Designing a minibinder against a bacterial DUF1963 domain-containing protein

The site on this bacterial DUF1963 domain-containing protein posed a problem of mixed chemistry. Aspartates and glutamates lay among aromatic rings and other nonpolar side chains, spread over helices and loops. Covering such a surface strips water from charged and nonpolar groups alike, and a binder has to accommodate both.

Target sequence: MDEIIKEKSDFLKEKIKEIKEKIVRPCTEFETKNFDYDDENKVSWIGRVFLCKENEVEERPKDDKGETMYPLAQFYLSNLPYIPEALKKFEYITVFMGEDFPEYNEENEGVSKNGDGWLLRTYTKDDVLVKNEYLRDDKFCPKAYPLEAKFHAEDYPVWDGGGLDEDLEIEICDLEEEFDDEVSYYQDIGNDHTYLHKFGGYPSYCQPGLGLEVEKGYNFVFQISSDDVAQYNVVDSGSLMFFYNENEDKWMMYYDFY

Starting binder, 82 residues: MTEEERLKIYERAPKLLYIFAKHEIEGVEFFKEKNGKGPPVDPEPEEILELMEKYENGELDLLFVIEEIFKKYKDKLLKRLR

Predicted complex (target, then binder):
Amino acid sequence: MDEIIKEKSDFLKEKIKEIKEKIVRPCTEFETKNFDYDDENKVSWIGRVFLCKENEVEERPKDDKGETMYPLAQFYLSNLPYIPEALKKFEYITVFMGEDFPEYNEENEGVSKNGDGWLLRTYTKDDVLVKNEYLRDDKFCPKAYPLEAKFHAEDYPVWDGGGLDEDLEIEICDLEEEFDDEVSYYQDIGNDHTYLHKFGGYPSYCQPGLGLEVEKGYNFVFQISSDDVAQYNVVDSGSLMFFYNENEDKWMMYYDFY
Amino acid sequence: MTEEERLKIYERAPKLLYIFAKHEIEGVEFFKEKNGKGPPVDPEPEEILELMEKYENGELDLLFVIEEIFKKYKDKLLKRLR
Repeated sequence: MDEIIKEKSDFLKEKIKEIKEKIVRPCTEFETKNFDYDDENKVSWIGRVFLCKENEVEERPKDDKGETMYPLAQFYLSNLPYIPEALKKFEYITVFMGEDFPEYNEENEGVSKNGDGWLLRTYTKDDVLVKNEYLRDDKFCPKAYPLEAKFHAEDYPVWDGGGLDEDLEIEICDLEEEFDDEVSYYQDIGNDHTYLHKFGGYPSYCQPGLGLEVEKGYNFVFQISSDDVAQYNVVDSGSLMFFYNENEDKWMMYYDFY
Repeated sequence: MTEEERLKIYERAPKLLYIFAKHEIEGVEFFKEKNGKGPPVDPEPEEILELMEKYENGELDLLFVIEEIFKKYKDKLLKRLR
């Protein structure tokens, strides 16, 4: 009796370990707070953007339809403890958002392209950048804060976010069926996930998700999340999830909320 | 649907319904734990757990519970069974 119970417990522990090793992802997460820094150019920011190319100097940029875009975030990538491989060529990413989040339509399958109500720019170490403090509006911008980057070693997918392949979902359900109360996805397997602003890891879907690849070649790389400190809210505790196609050098964004 | 296929669905449905409801409820609780706040749990997972409790307590029979849940969630449940 006790030997049989021990053998089943050891089997379950080994299966959990195997599954966790298959799905764990590292990421960089950001804490929104004031901290001491020497050079504001080498710090990431929520609520302000102030680096651009000479030919991008203006008060506020516009999207592809001529709508005004407001500064949302500026990321300095070079010293982050982790970034996705596809982003390692970039030194900066800057993001602007319109007055309203993009409306999903049937033609875009619920995702939007760069220039459709938001604007994302990338810069390499070869780009010559100038300071241009893009004009904020407290109505549309988060409060400005530096972002302190920290390594987060174990990010696991939310259950129905599409980050688990079908075979793994079936295997996990089979374990929960066989072992009942002894295993739970959120307590034992996918038991860590950061909802902060982050690079890498898994997208923080609030609704049934689109997975890690929203269209062929467009893979999740970073997110900007609702942030109580910066007073930024993606509708109802949601996130802006960004997907990058390295081969085409193109971007897509999806957002959801509760 | 053959009788054999129907019996396989009814044989597995109680545990699969429990797992579905469990993941939905625990996912919201996990979100709240990580963020300090969050939405209420959707009513569908709570409804499933209530019906399953009544089945386990002998108040409802299993066929009635499965049919009530399947009226609302057939497509989602069949997707999970493949």

All structures and outcomes here were computed, so statements about binding describe how good an interface looked in prediction, untested by experiment. Each mutant was built on and compared with the parent sequence, meaning the best design up to that point. Edited residues belong to the binder, and the partners they touched belong to the target.

1. K22R. In the binder's first helix, K22 rested against target S184 and hydrogen-bonded to the backbone of V183. Predicted affinity stayed about the same, and the edit was not kept. The arginine made a salt bridge with target E176 and reached the backbones of D180 and V183, apparently an even trade for the lysine's contacts.

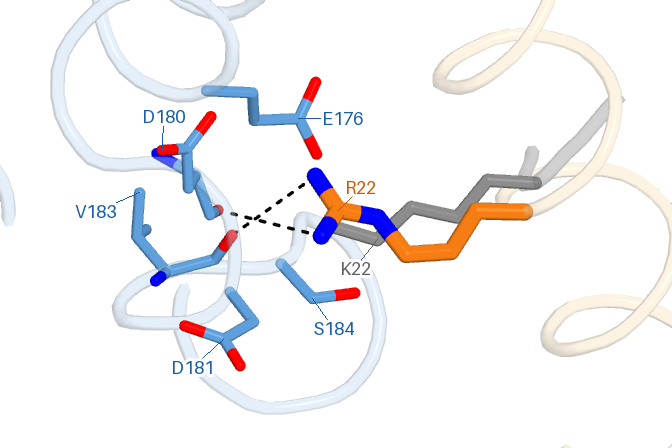
K22R near target E176, D180, V183 and S184, with the old side chain in gray, the new one in orange and target residues in blue. Only one of the repeated predictions is pictured each time, with dashes for its possible hydrogen bonds; the text counts only contacts that most of the models share.

2. E26L. One turn along the helix, E26 hydrogen-bonded to target S184 and lay against Y186. The predicted loss was large. No reliable bound arrangement emerged, but leucine's side chain cannot accept a hydrogen bond, which suggested that this position needed a polar group.

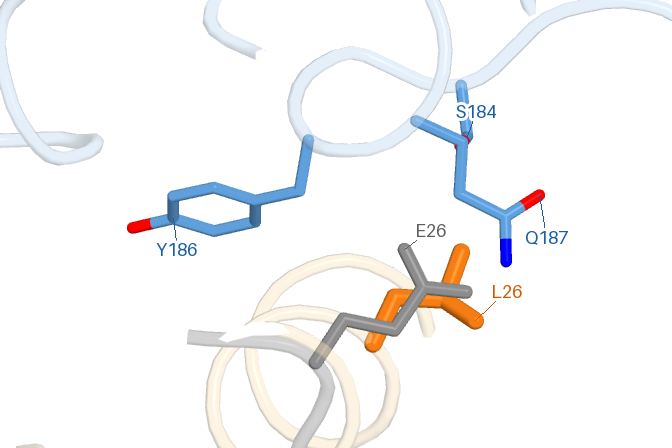
E26L beside target S184, Y186 and Q187.

3. F30W. The ring of F30, also in the first helix, sat among target Y186, N191, D192, H193 and Y195. This mutant ranked lower and could not be placed on the target with confidence. The larger indole may have been too bulky for a space that suited phenylalanine.

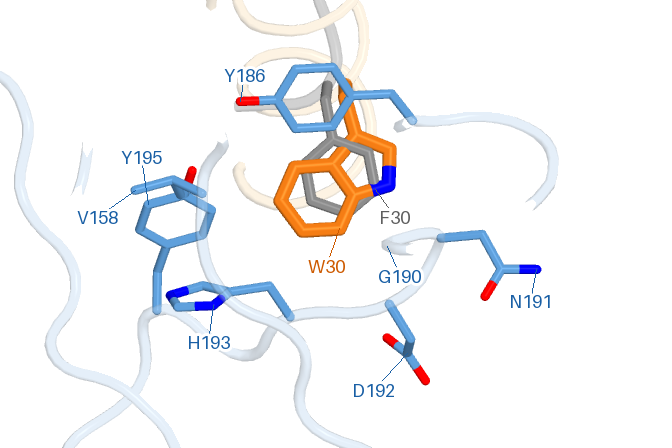
F30W among target Y186, N191, D192, H193 and Y195.

4. I19R+F31V. On the first helix, I19 leaned on target E176 and E177, while F31 met Y195 and Y258. The modelled interaction was essentially unchanged, so the parent sequence stayed. R19 touched target C173 and paired with E176, and V31 retained only Y195. Elsewhere, binder R12 lost its salt bridges and binder E26 left target Y186. Gains and losses may have cancelled.

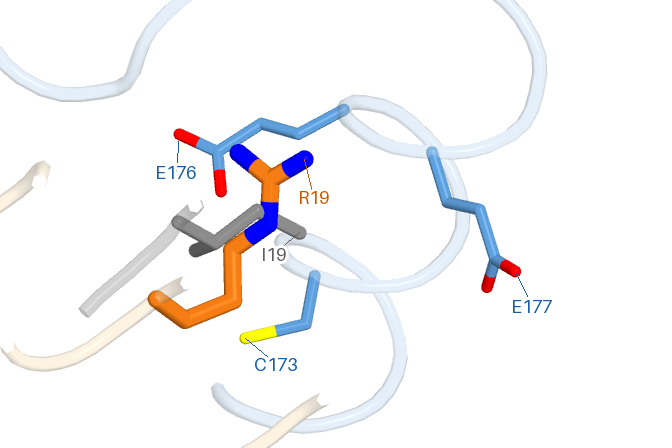
The I19R edit with target C173, E176 and E177.

5. K34E+N35D. Near the end of the first helix, K34 formed a salt bridge with target D192, and both K34 and N35 contacted target Y195. Predicted affinity fell sharply, leaving no trustworthy complex to inspect. Added carboxylates near D192 were probably repelled, although neither edit was tested alone.

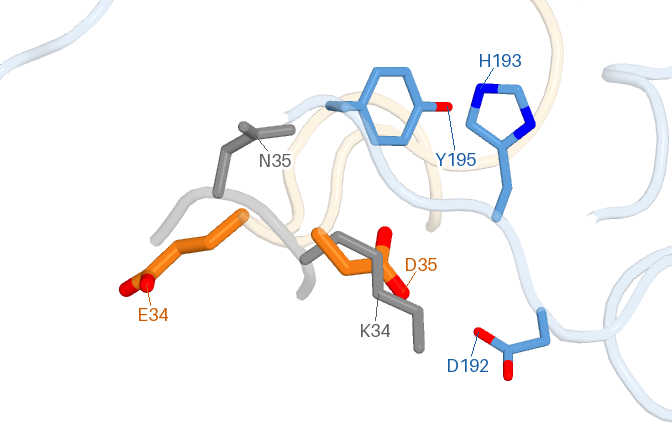
K34E+N35D superimposed on the parent sequence's pose, near target D192, H193 and Y195.

6. N35W. This edit replaced only the small amide that lay against target Y195. By the model, the mutant was less likely to bind. Its position on the target was uncertain, so poor accommodation of the big ring remained only a plausible explanation.

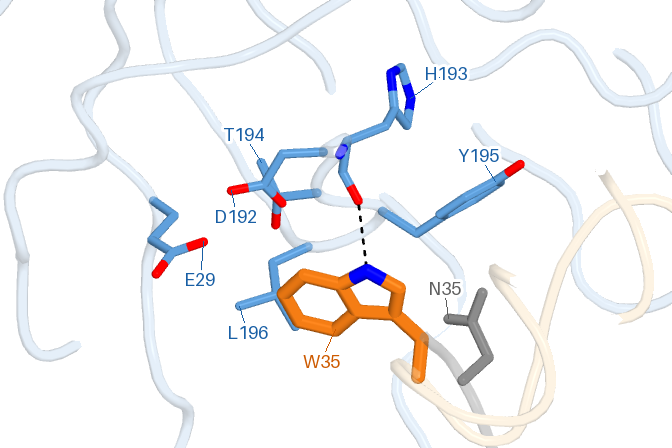
N35W with target D192, H193, T194, Y195 and L196.

7. K… 

7. R80K. In the binder's fourth helix, R80 only grazed target W159. The ranking hardly moved, and the edit was set aside. K80 formed a salt bridge with target D160, which perhaps repaid little more than the cost of taking water from the two charges.

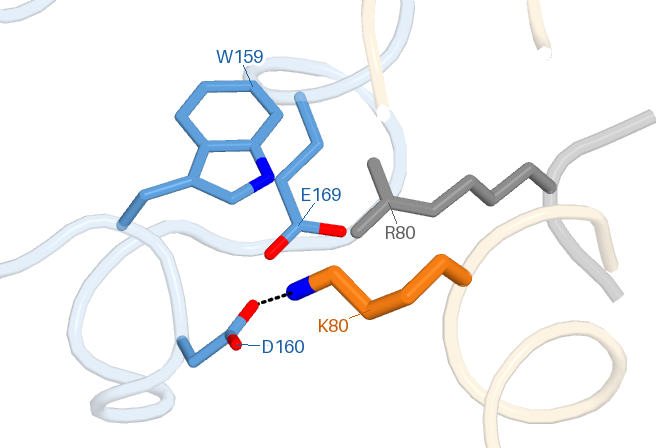
R80K near target W159, D160 and E169.

8. R80F. The same arginine, with its glancing contact to target W159, became an aromatic residue. Predicted affinity rose, and R80F entered the parent sequence. The ring settled against target I170 and C173, while binder K76 gained a salt bridge with target E169. Since lysine had made no difference here, covering this nonpolar patch seemed more useful than supplying a positive charge.

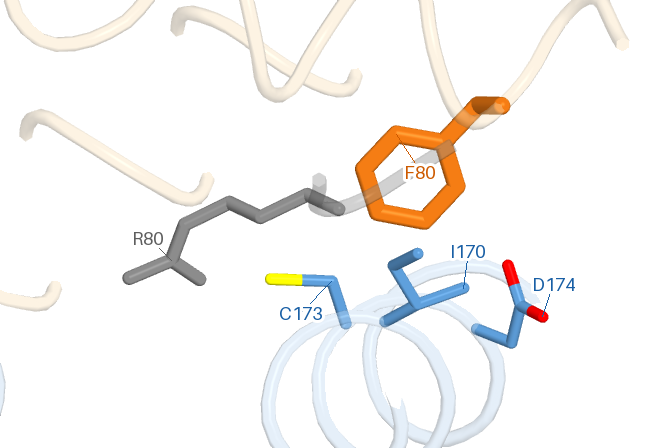
R80F with target I170, C173 and D174, the earlier binder superimposed on the new pose.

9. I19E. The isoleucine in the first helix lay across target E176 and E177. The modelled interaction became much weaker, and no dependable binding geometry was found. Repulsion from those glutamates was the likely cause, consistent with arginine having been tolerated here in mutant 4.

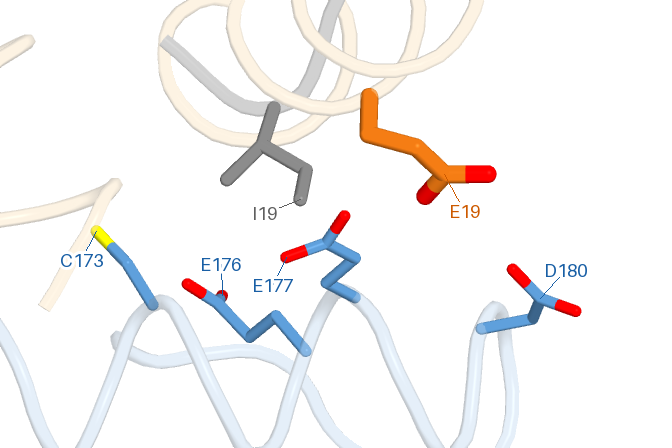
I19E overlaid on the parent sequence's pose, beside target C173, E176, E177 and D180.

10. R12E+E24A. In the first helix, R12 formed salt bridges with target D174 and E177, whereas E24 sat near the like charge of target D160. The pair brought a predicted loss. Neither new residue held a steady contact, and binder E26 lost a hydrogen bond to target Q187, though binder K79 gained a salt bridge with target E169. Reversing the charge at position 12 probably cost more than any relief from removing E24.

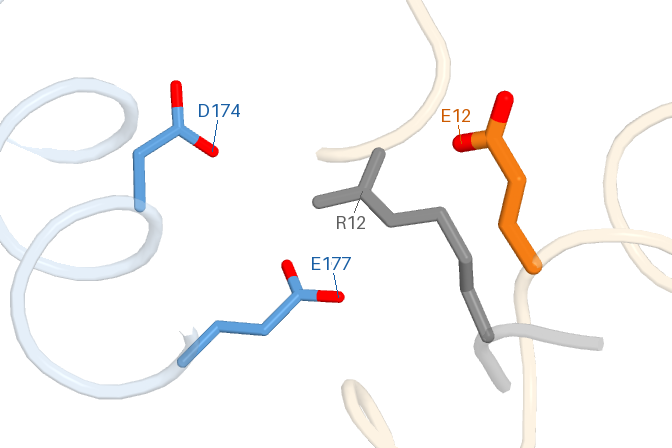
The R12E edit with target D174 and E177.

11. H23W+E26T. Midway along the first helix, H23 pressed against and hydrogen-bonded to target W159 and E176. E26 bonded to target S184 and Q187 and touched Y186. The mutant ranked far lower, with no convincing placement. Tryptophan may have crowded the histidine's site, and threonine may have been too short to reach the glutamate's partners. Either could have sufficed.

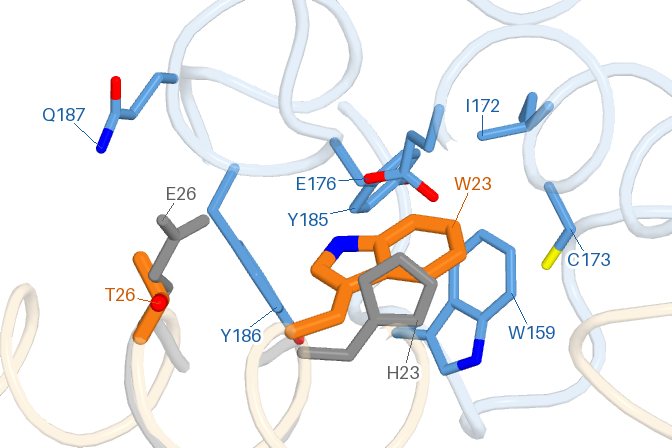
H23W+E26T overlaid on the parent sequence's pose, with target W159, E176, Y185, Y186 and Q187.

12. L16Y+K34E. L16, in the first helix, just brushed target E177, and K34 still paired with target D192 and lay on Y195. By the model, binding became much less likely, and the complex was too uncertain to read. K34E had now appeared in two large losses, which pointed toward repulsion from D192 without clearing the tyrosine.

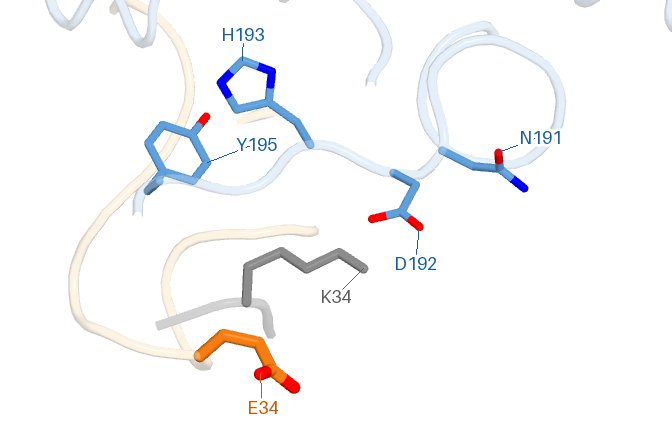
The K34E edit near target N191, D192, H193 and Y195.

13. F20D+F31R. Of these two first-helix rings, F20 made only marginal contact with target C173, while F31 rested on Y195 and Y258. The result was a predicted gain, and both edits were carried forward. D20 hydrogen-bonded to target W159. R31 lay along target V158 and Y258, formed a salt bridge with D160 and bonded to the backbone of Y205. Arginine plausibly suited this spot because its stem can pack while its charged tip meets oxygens, but the credit could not be divided between the edits. Neighbouring contacts also shifted. Binder L16 gained target C173 and D174, and binder H23 gained target Y185 but lost its hydrogen bond to W159. Binder E24 no longer sat near target D160, and binder E26 gave up its bond to target S184.

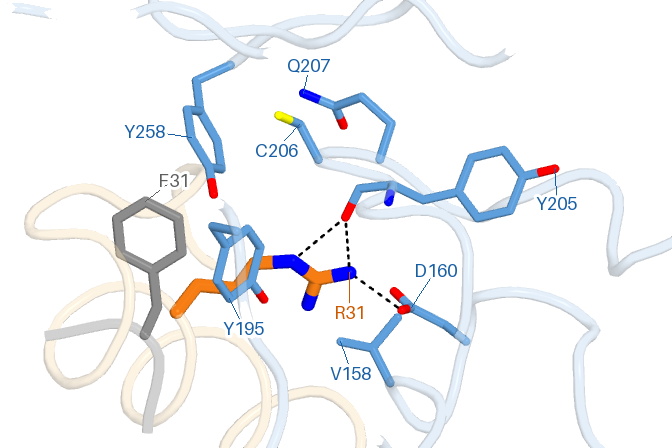
The F31R edit among target V158, D160, Y195, Y205 and Y258.

14. K79R. In the fourth helix, K79 lay against target E166 and E169 and formed a salt bridge with the latter. Predicted affinity fell steeply. R79 kept the bridge but not the packing. Binder L16, E26 and N35 lost contacts with target D174, Y186 and Y258, respectively, while binder K34 regained its bridge to target D192. The broader guanidinium may have shifted the whole binder, though these changes did not fully explain so large a loss.

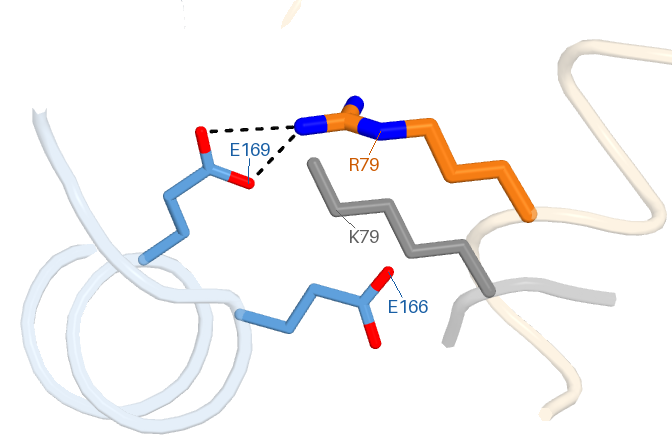
K79R beside target E166 and E169.

15. P14F. P14 lay within the first helix and had no persistent contact with the target. The modelled interaction got stronger, and P14F joined the parent sequence. F14 had no steady partner either, so contacts did not explain the gain. Proline lacks the backbone hydrogen used in helical bonding, and replacing it may have steadied the helix carrying most of the interface.

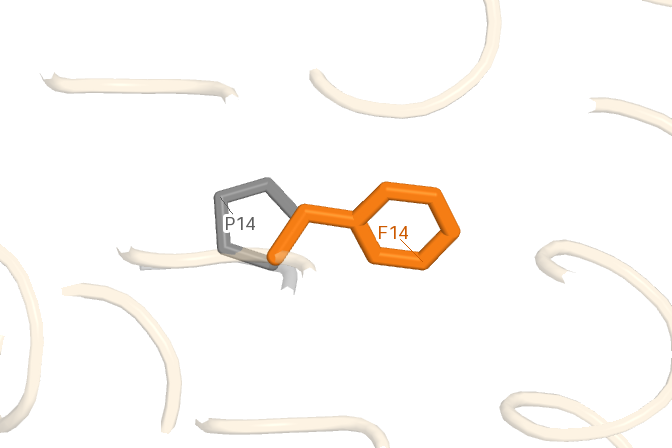
P14F on the binder, with no target residue close enough to draw.

16. R31Y+N35M. R31 contacted target V158 and Y258, paired with D160 and bonded to the backbones of Y205 and C206. N35 touched target Y195 and hydrogen-bonded to Y258. The mutant ranked lower and was not kept. Y31 met target Y195 and Y258, and M35 met Y195, but the polar bonds at both positions were gone, a likely reason for the loss. Binder K37 also lost its bonds to target D236 and Y258, binder E26 left target Y186, and binder E24 again approached target D160. A contact gained between binder F30 and target Y195 did not compensate.

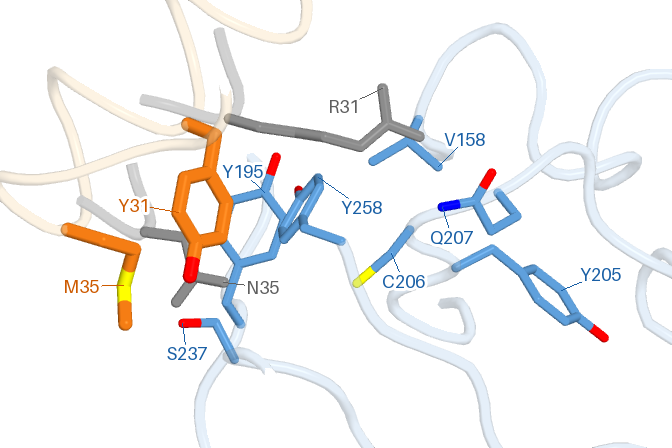
R31Y+N35M with target V158, Y195, Y205, C206 and Y258.

The best design overall was mutant 15, which carried P14F+F20D+F31R+R80F. It ranked far higher than the starting binder, and its interface was predicted with confidence.

Final sequence: MTEEERLKIYERAFKLLYIDAKHEIEGVEFRKEKNGKGPPVDPEPEEILELMEKYENGELDLLFVIEEIFKKYKDKLLKFLR

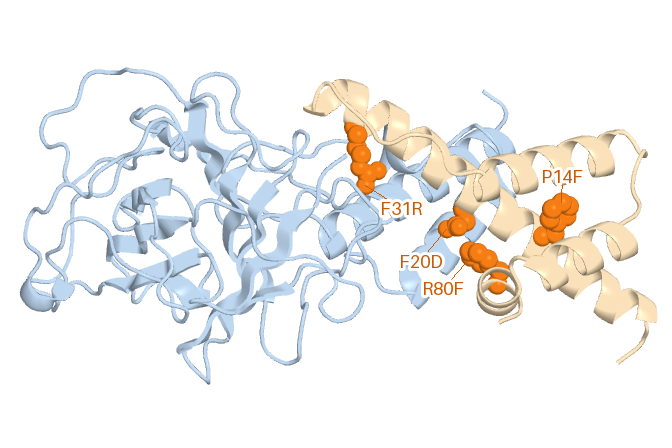
The whole final complex, with the target in pale blue, the binder in pale orange and the side chains that differ from the start as orange spheres.

The predictions favored a binder whose first helix carried most of the interface, with no proline at position 14. Positive side chains met the target's acids: binder R12 with target D174, K15 with E177, R31 with D160, K37 with D236 and K79 with E169. Nonpolar side chains suited the patch around target I170 and C173, covered by binder L16, I19 and F80, while binder F30 fitted between target Y186 and H193. The favored polar residues on the binder were D20 near target W159, H23 near E176, E26 near Y186 and N35 near Y258, although positions 20 and 23 were changed only in paired edits.

The predictions disfavored an acid at binder position 19 and, on the evidence of paired edits, at 12 and 34. They also argued against tryptophan at 30 or 35, leucine at 26 and arginine at 79. Even on this acidic surface, position mattered more than overall charge, since predicted binding was better with phenylalanine at 80 than with either arginine or lysine.